Scientist: The target is a HEAT repeat domain-containing protein from Micromonosporaceae: MGGIDDELGRFDWSRIQTYQGYAEILPHAVRGLVAAPDTKEAVRLGKWIERILLSVAGPCEGCTPVATVLVATLPEMTPAGRSVALDLLSLIGAAEITGPAHEQIGAVDVAEIRQAVAGGFRHYVAVLQTESSSEADLYSCIDLMDILAFDDPSLTATATAALKGIRTGGRNPSLAVAIENALDDLTKPSSNS

The starting nanobody, numbered sequentially along its chain, is: EVQLVESGGGLVQPGGSLRLSCAASGFLFLFRNMSWVRQAPGKGLEWIGRISRNGRLDYNPSLKSLVTISRDNSKNTLYLQMNSLRAEDTATYYCATQYLWFDDIDAFEYWGQGTTVTVSS

All structures and binding outcomes here are computed predictions, not assay measurements.

What does the first step, D58Y in the binder's CDR2, do?

Colleague: Asp58 only grazes the target's Tyr139, Ser174 and Val177. With tyrosine, predicted binding is stronger, and this becomes the reference, the design we build on and compare against. The ring rests on the target's helical Val177 and Ala178, a nonpolar patch that probably suits it better than a carboxylate. Other contacts shift too: binder Arg56 loses its salt bridge to target Asp143, while binder Tyr99 gains a hydrogen bond to the backbone of target Gly46.

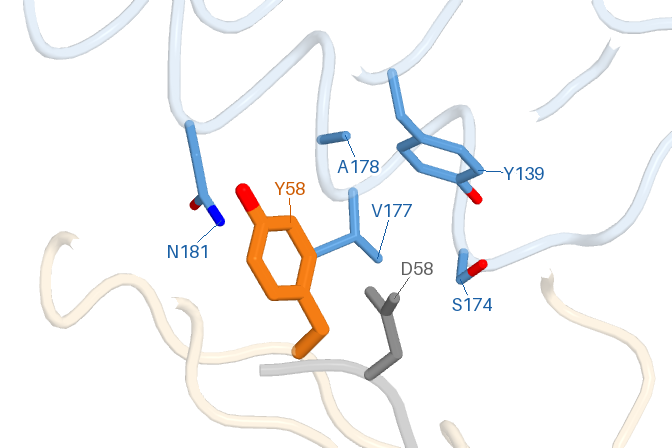
D58Y beside Val177 and Ala178, with the old side chain gray, the new one orange and target residues blue. These views use one predicted model apiece and draw its polar contacts as dashes; a bond that most other predictions lack is treated as absent in the text.

Scientist: What about E109I in CDR3?

Colleague: Glu109 forms a salt bridge with target Lys47. Predicted affinity decreases sharply. The variant cannot be placed reliably on the target, plausibly because isoleucine cannot pair with that charge.

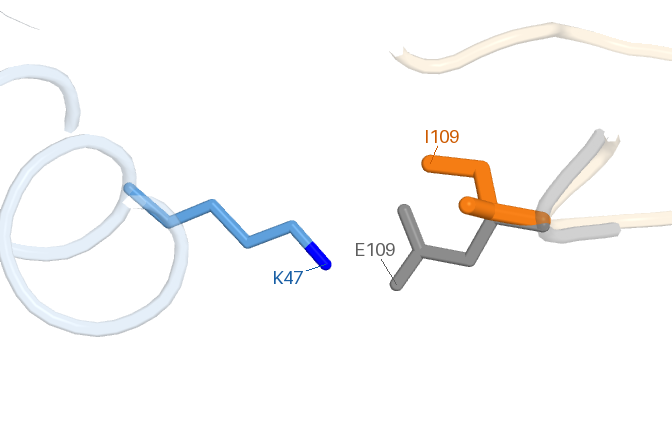
E109I laid onto the reference pose, near target Lys47.

Scientist: How does Y58I compare?

Colleague: Tyr58 lies against target Val177 and Ala178. The variant is expected to be a weaker binder. Isoleucine touches both, plus target Tyr139 and Ser174, while binder Phe31 loses contact with target Glu50. A flat ring may fit better than a branched chain, despite the added contacts.

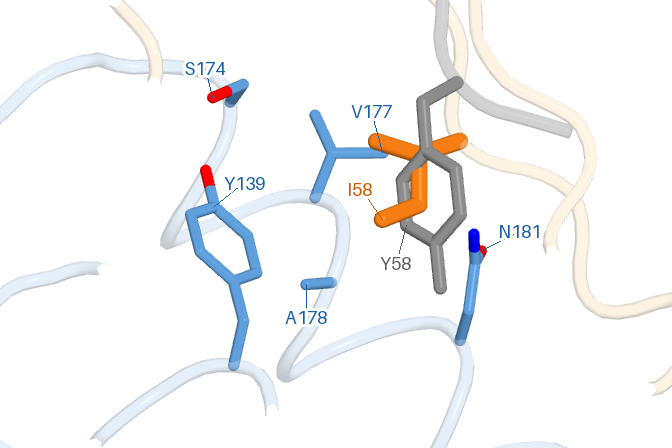
Y58I among target Tyr139, Ser174, Val177 and Ala178.

Scientist: And R32K in CDR1?

Colleague: Arg32 pairs with target Glu50. The replacement is predicted to diminish binding greatly, and no dependable bound arrangement emerges. Lysine keeps the charge, so arginine's reach or its broad hydrogen-bonding group probably matters.

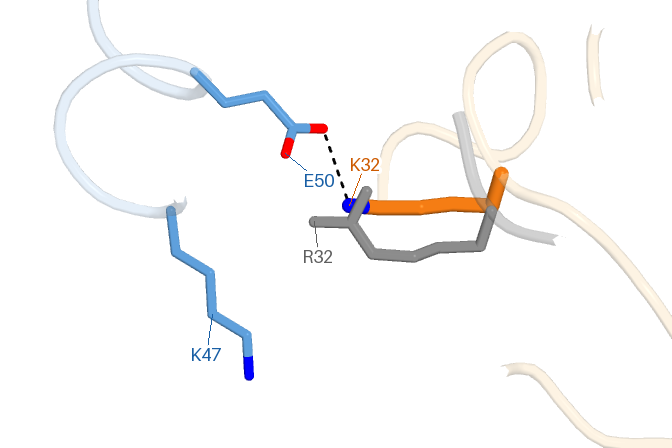
R32K near target Lys47 and Glu50.

Scientist: Next door, what happens with F31W?

Colleague: Phe31 nestles against target Glu50, Leu54, Ser55 and Leu91. Predicted binding is weaker. Tryptophan reaches target Ala95 and hydrogen-bonds to the Ser55 backbone but leaves Glu50, and binder Leu100 loses target Ser83. The larger ring may shift how the binder sits.

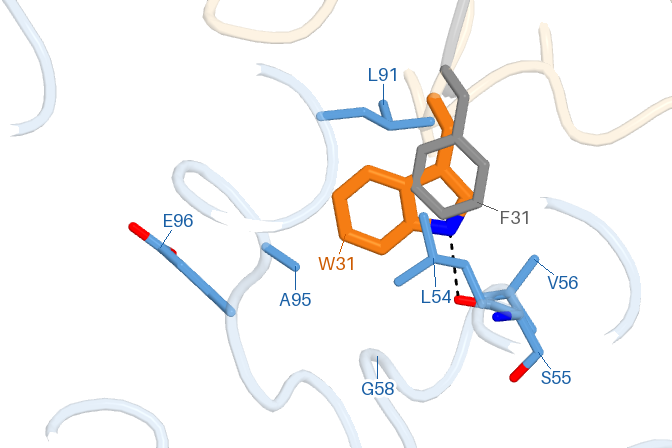
F31W with target Leu54, Ser55, Leu91 and Ala95.

Scientist: What does Y58L give?

Colleague: The reference still has Tyr58 on target Val177 and Ala178. With leucine, predicted affinity decreases steeply, and the binder's placement is uncertain. Nonpolar character alone seems insufficient here, though the contacts don't explain why leucine fares worse than isoleucine.

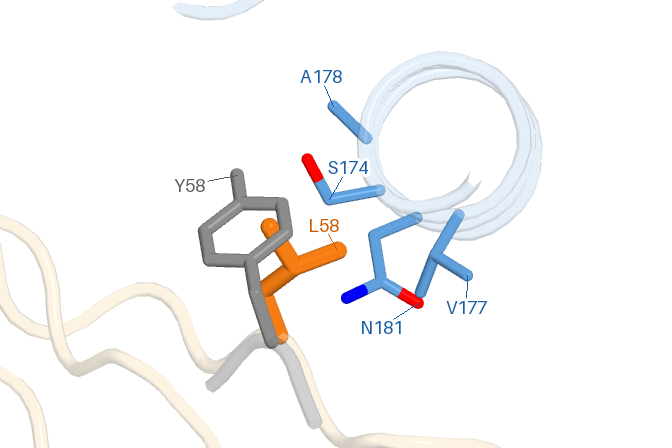
Y58L near target Val177 and Ala178.

Scientist: How about Y99W in CDR3?

Colleague: Tyr99 contacts target Val43, Gly46, Lys47 and Val84, and hydrogen-bonds to the Gly46 backbone. This step is predicted to diminish binding. Tryptophan gains target Leu88 and a hydrogen bond to Glu50 but gives up Val84 and the backbone bond, suggesting that tyrosine fits these helices better.

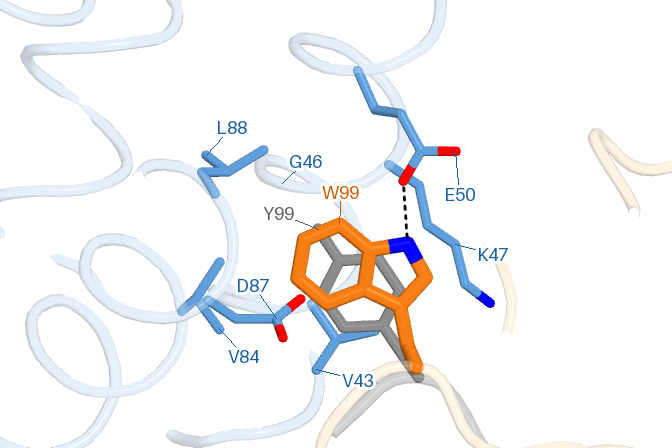
Y99W among target Val43, Gly46, Glu50, Val84 and Leu88.

Scientist: What follows from W101K?

Colleague: Trp101 leans on target Tyr139. The lysine variant is expected to be a weaker binder. It keeps that contact, forms salt bridges with target Asp87 and Asp143, and hydrogen-bonds to Ser90, while binder Phe31 loses target Glu50. The new pairs may not repay the cost of losing an aromatic surface and stripping water from charges.

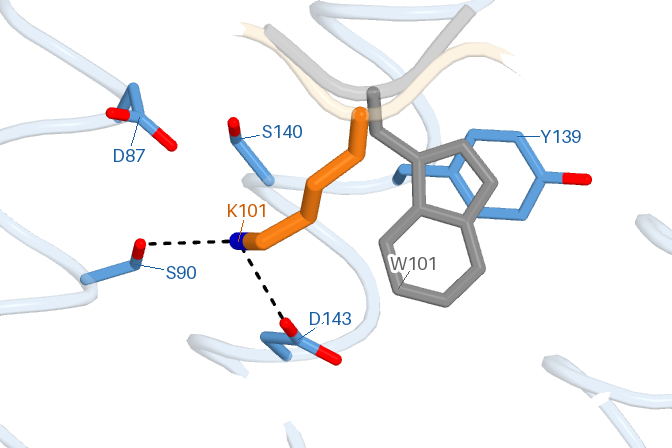
W101K with target Asp87, Ser90, Tyr139 and Asp143.

Scientist: And E109Q?

Colleague: Glu109 is the partner of target Lys47. Predicted binding is much weaker, with no trustworthy model of the complex. Glutamine has nearly the same shape but is neutral, so this result and the isoleucine one point to a need for negative charge.

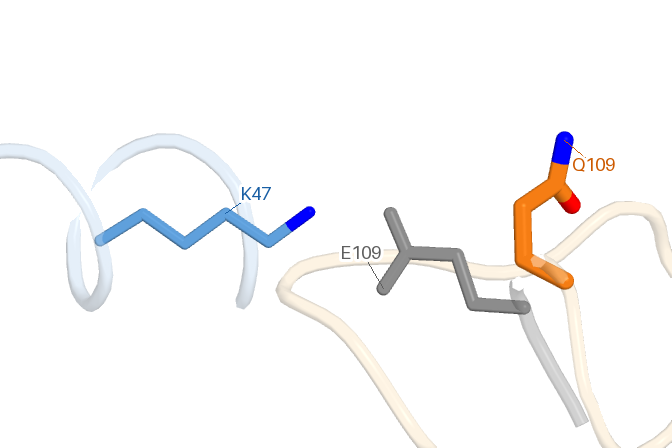
E109Q laid onto the reference pose, beside target Lys47.

Scientist: What does L30V/L57V/D103I do?

Colleague: Leu30 touches target Val56, and Leu57 skims target Val177 and Asn181. Asp103 hydrogen-bonds to target Tyr139 and Ser174, contacts Asn172, and sits near the like-charged Glu135. Predicted affinity decreases greatly, leaving the binding geometry unresolved. Losing the polar bonds at 103 could contribute, but the three replacements can't be separated.

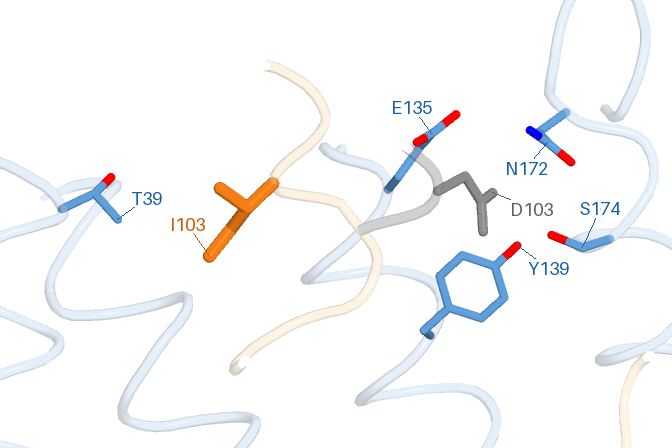
D103I laid onto the reference pose, near target Glu135, Tyr139, Asn172 and Ser174.

Scientist: And L30S/F102S/D103S?

Colleague: Leu30 and Asp103 start as just described, and Phe102 rests on target Ala136. The combination is predicted to boost binding and becomes the reference. Ser30 and Ser102 only brush the target, while Ser103 hydrogen-bonds to target Asn172 and Glu135, the latter through its backbone as well. Trading repulsion for hydrogen bonds is a plausible reason, though no replacement is isolated.

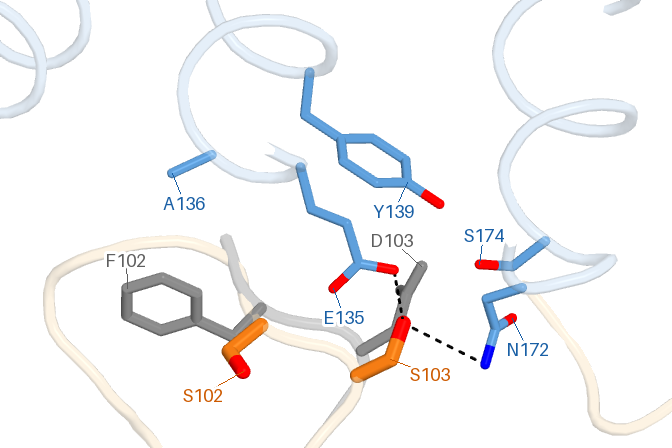
D103S and F102S with target Glu135, Ala136 and Asn172.

Scientist: How does R56K in CDR2 fare?

Colleague: Arg56 now makes salt bridges with target Asp146 and Asp185 and touches Asn181. Predicted affinity increases, so the reference takes on Lys56. It keeps Asp185 and Asn181, and binder Trp101 gains contact with target Glu135. With a salt bridge lost, the contacts don't readily explain the gain.

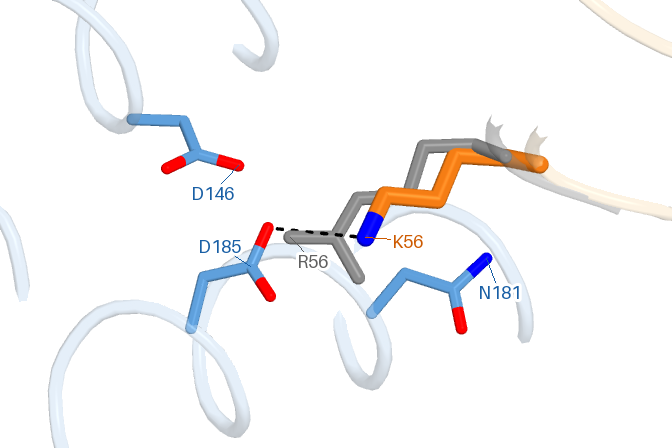
R56K beside target Asp146, Asn181 and Asp185.

Scientist: What about L57H/Y99N/S103A?

Colleague: Leu57 lightly meets target Val177 and Asn181, Tyr99 covers the target patch around Val43 and Val84, and Ser103 bonds to target Glu135 and Asn172. The variant is expected to be a far weaker binder and has no reliable placement. Removing the tyrosine ring or the serine hydroxyl could be costly, but histidine may contribute too.

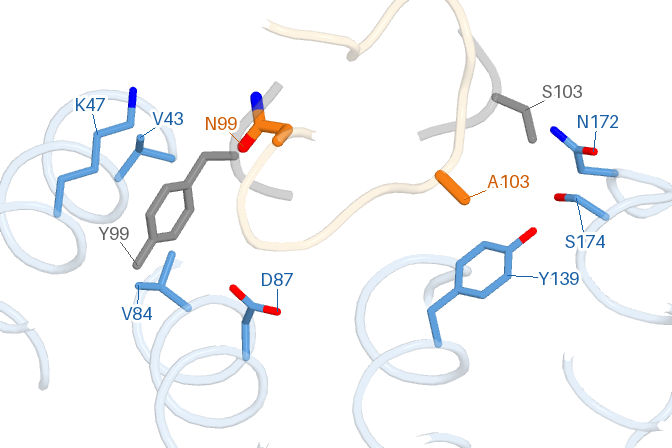
Y99N and S103A with target Val43, Lys47, Val84 and Asn172.

Scientist: What does S103P do by itself?

Colleague: Ser103 uses both backbone and side chain to bond with target Glu135, and also bonds to Asn172. Predicted binding is far weaker. Proline still touches both residues, but the hydrogen bonds vanish, even as binder Lys56 gains a salt bridge to target Asp146. Proline has neither a hydroxyl nor a backbone NH, which likely explains the loss.

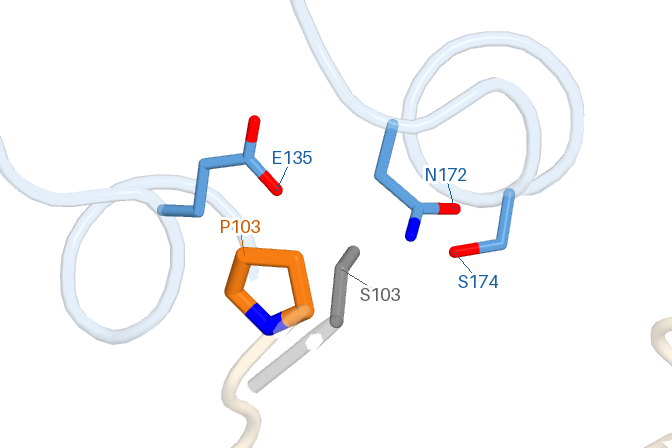
S103P near target Glu135 and Asn172.

Scientist: And L100I?

Colleague: Leu100 sits against target Val43, Ser83, Val84 and Asp87. The replacement is predicted to diminish binding sharply. Isoleucine retains only Val84 and Asp87, and binder Tyr99 loses Val84. Branching closer to the backbone probably spoils the fit of both neighbours.

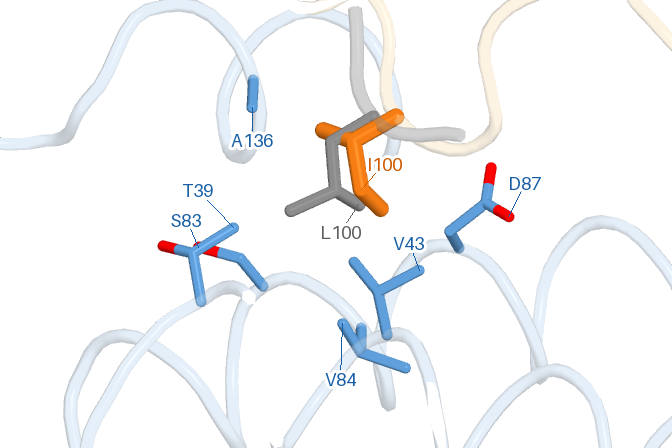
L100I among target Val43, Ser83, Val84 and Asp87.

Scientist: What happens with R53V in CDR2?

Colleague: Arg53 forms a salt bridge with target Asp87, hydrogen-bonds to Ser90 and lies along Leu91. Predicted affinity decreases steeply, and the complex cannot be modelled with confidence. Valine is presumably too short and nonpolar to take over those roles.

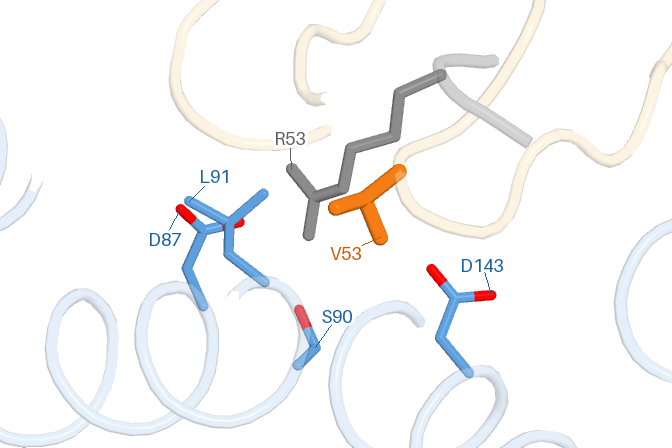
R53V with target Asp87, Ser90 and Leu91.

Scientist: How about L28T in CDR1?

Colleague: Leu28 makes only glancing contact with target Glu50 and Leu54. The variant is expected to be a stronger binder and becomes the reference. Thr28 just brushes target Val56. Binder Arg53 gains a hydrogen bond to the backbone of target Asp87, while Tyr99 loses its bond to target Gly46. The benefit may be indirect, since threonine's own contacts don't account for it.

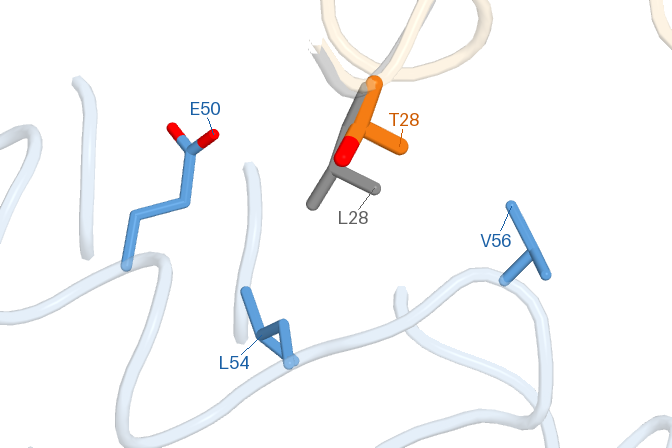
L28T near target Glu50, Leu54 and Val56.

Scientist: And K56N?

Colleague: Lys56 pairs with target Asp185 and touches Asn181. Predicted binding is weaker. Asparagine keeps Asn181 but loses the salt bridge, suggesting that a positive charge reaching Asp185 helps.

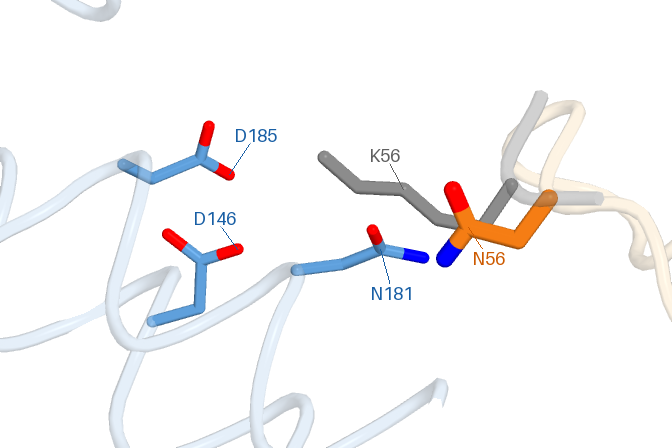
K56N beside target Asn181 and Asp185.

Scientist: Which design comes out best overall?

Colleague: The one carrying L28T/L30S/R56K/D58Y/F102S/D103S, which is expected to be a far stronger binder than the start and has a confidently modelled interface: EVQLVESGGGLVQPGGSLRLSCAASGFTFSFRNMSWVRQAPGKGLEWIGRISRNGKLYYNPSLKSLVTISRDNSKNTLYLQMNSLRAEDTATYYCATQYLWSSDIDAFEYWGQGTTVTVSS

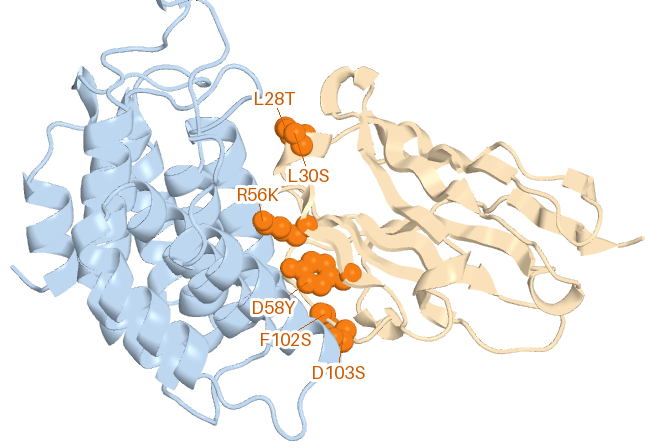
The whole final complex, with the target pale blue, the binder pale orange and side chains that differ from the start as orange spheres.

Scientist: What does this target want from a binder?

Colleague: The predictions favor specific charge partners: binder Arg32 for target Glu50, Arg53 for target Asp87, Lys56 for target Asp185, and Glu109 for target Lys47. Side-chain identity matters beyond charge, since arginine is preferred at 32 and lysine at 56.

They also favor closely fitted rings and nonpolar groups: binder Phe31 against target Leu54 and Leu91, Tyr58 on target Val177 and Ala178, Tyr99 and Leu100 over target Val43 and Val84, and Trp101 on target Tyr139. At binder position 103, a small hydrogen-bond donor appears to suit target Glu135 and Asn172. Small polar residues are accommodated at the binder's lightly engaged positions 28, 30 and 102.

On the binder, the predictions argue against removing those paired charges, enlarging 31 or 99 to tryptophan, trading the rings at 58 or 101 for the nonaromatic chains tried, moving the branch point at 100, or putting proline at 103.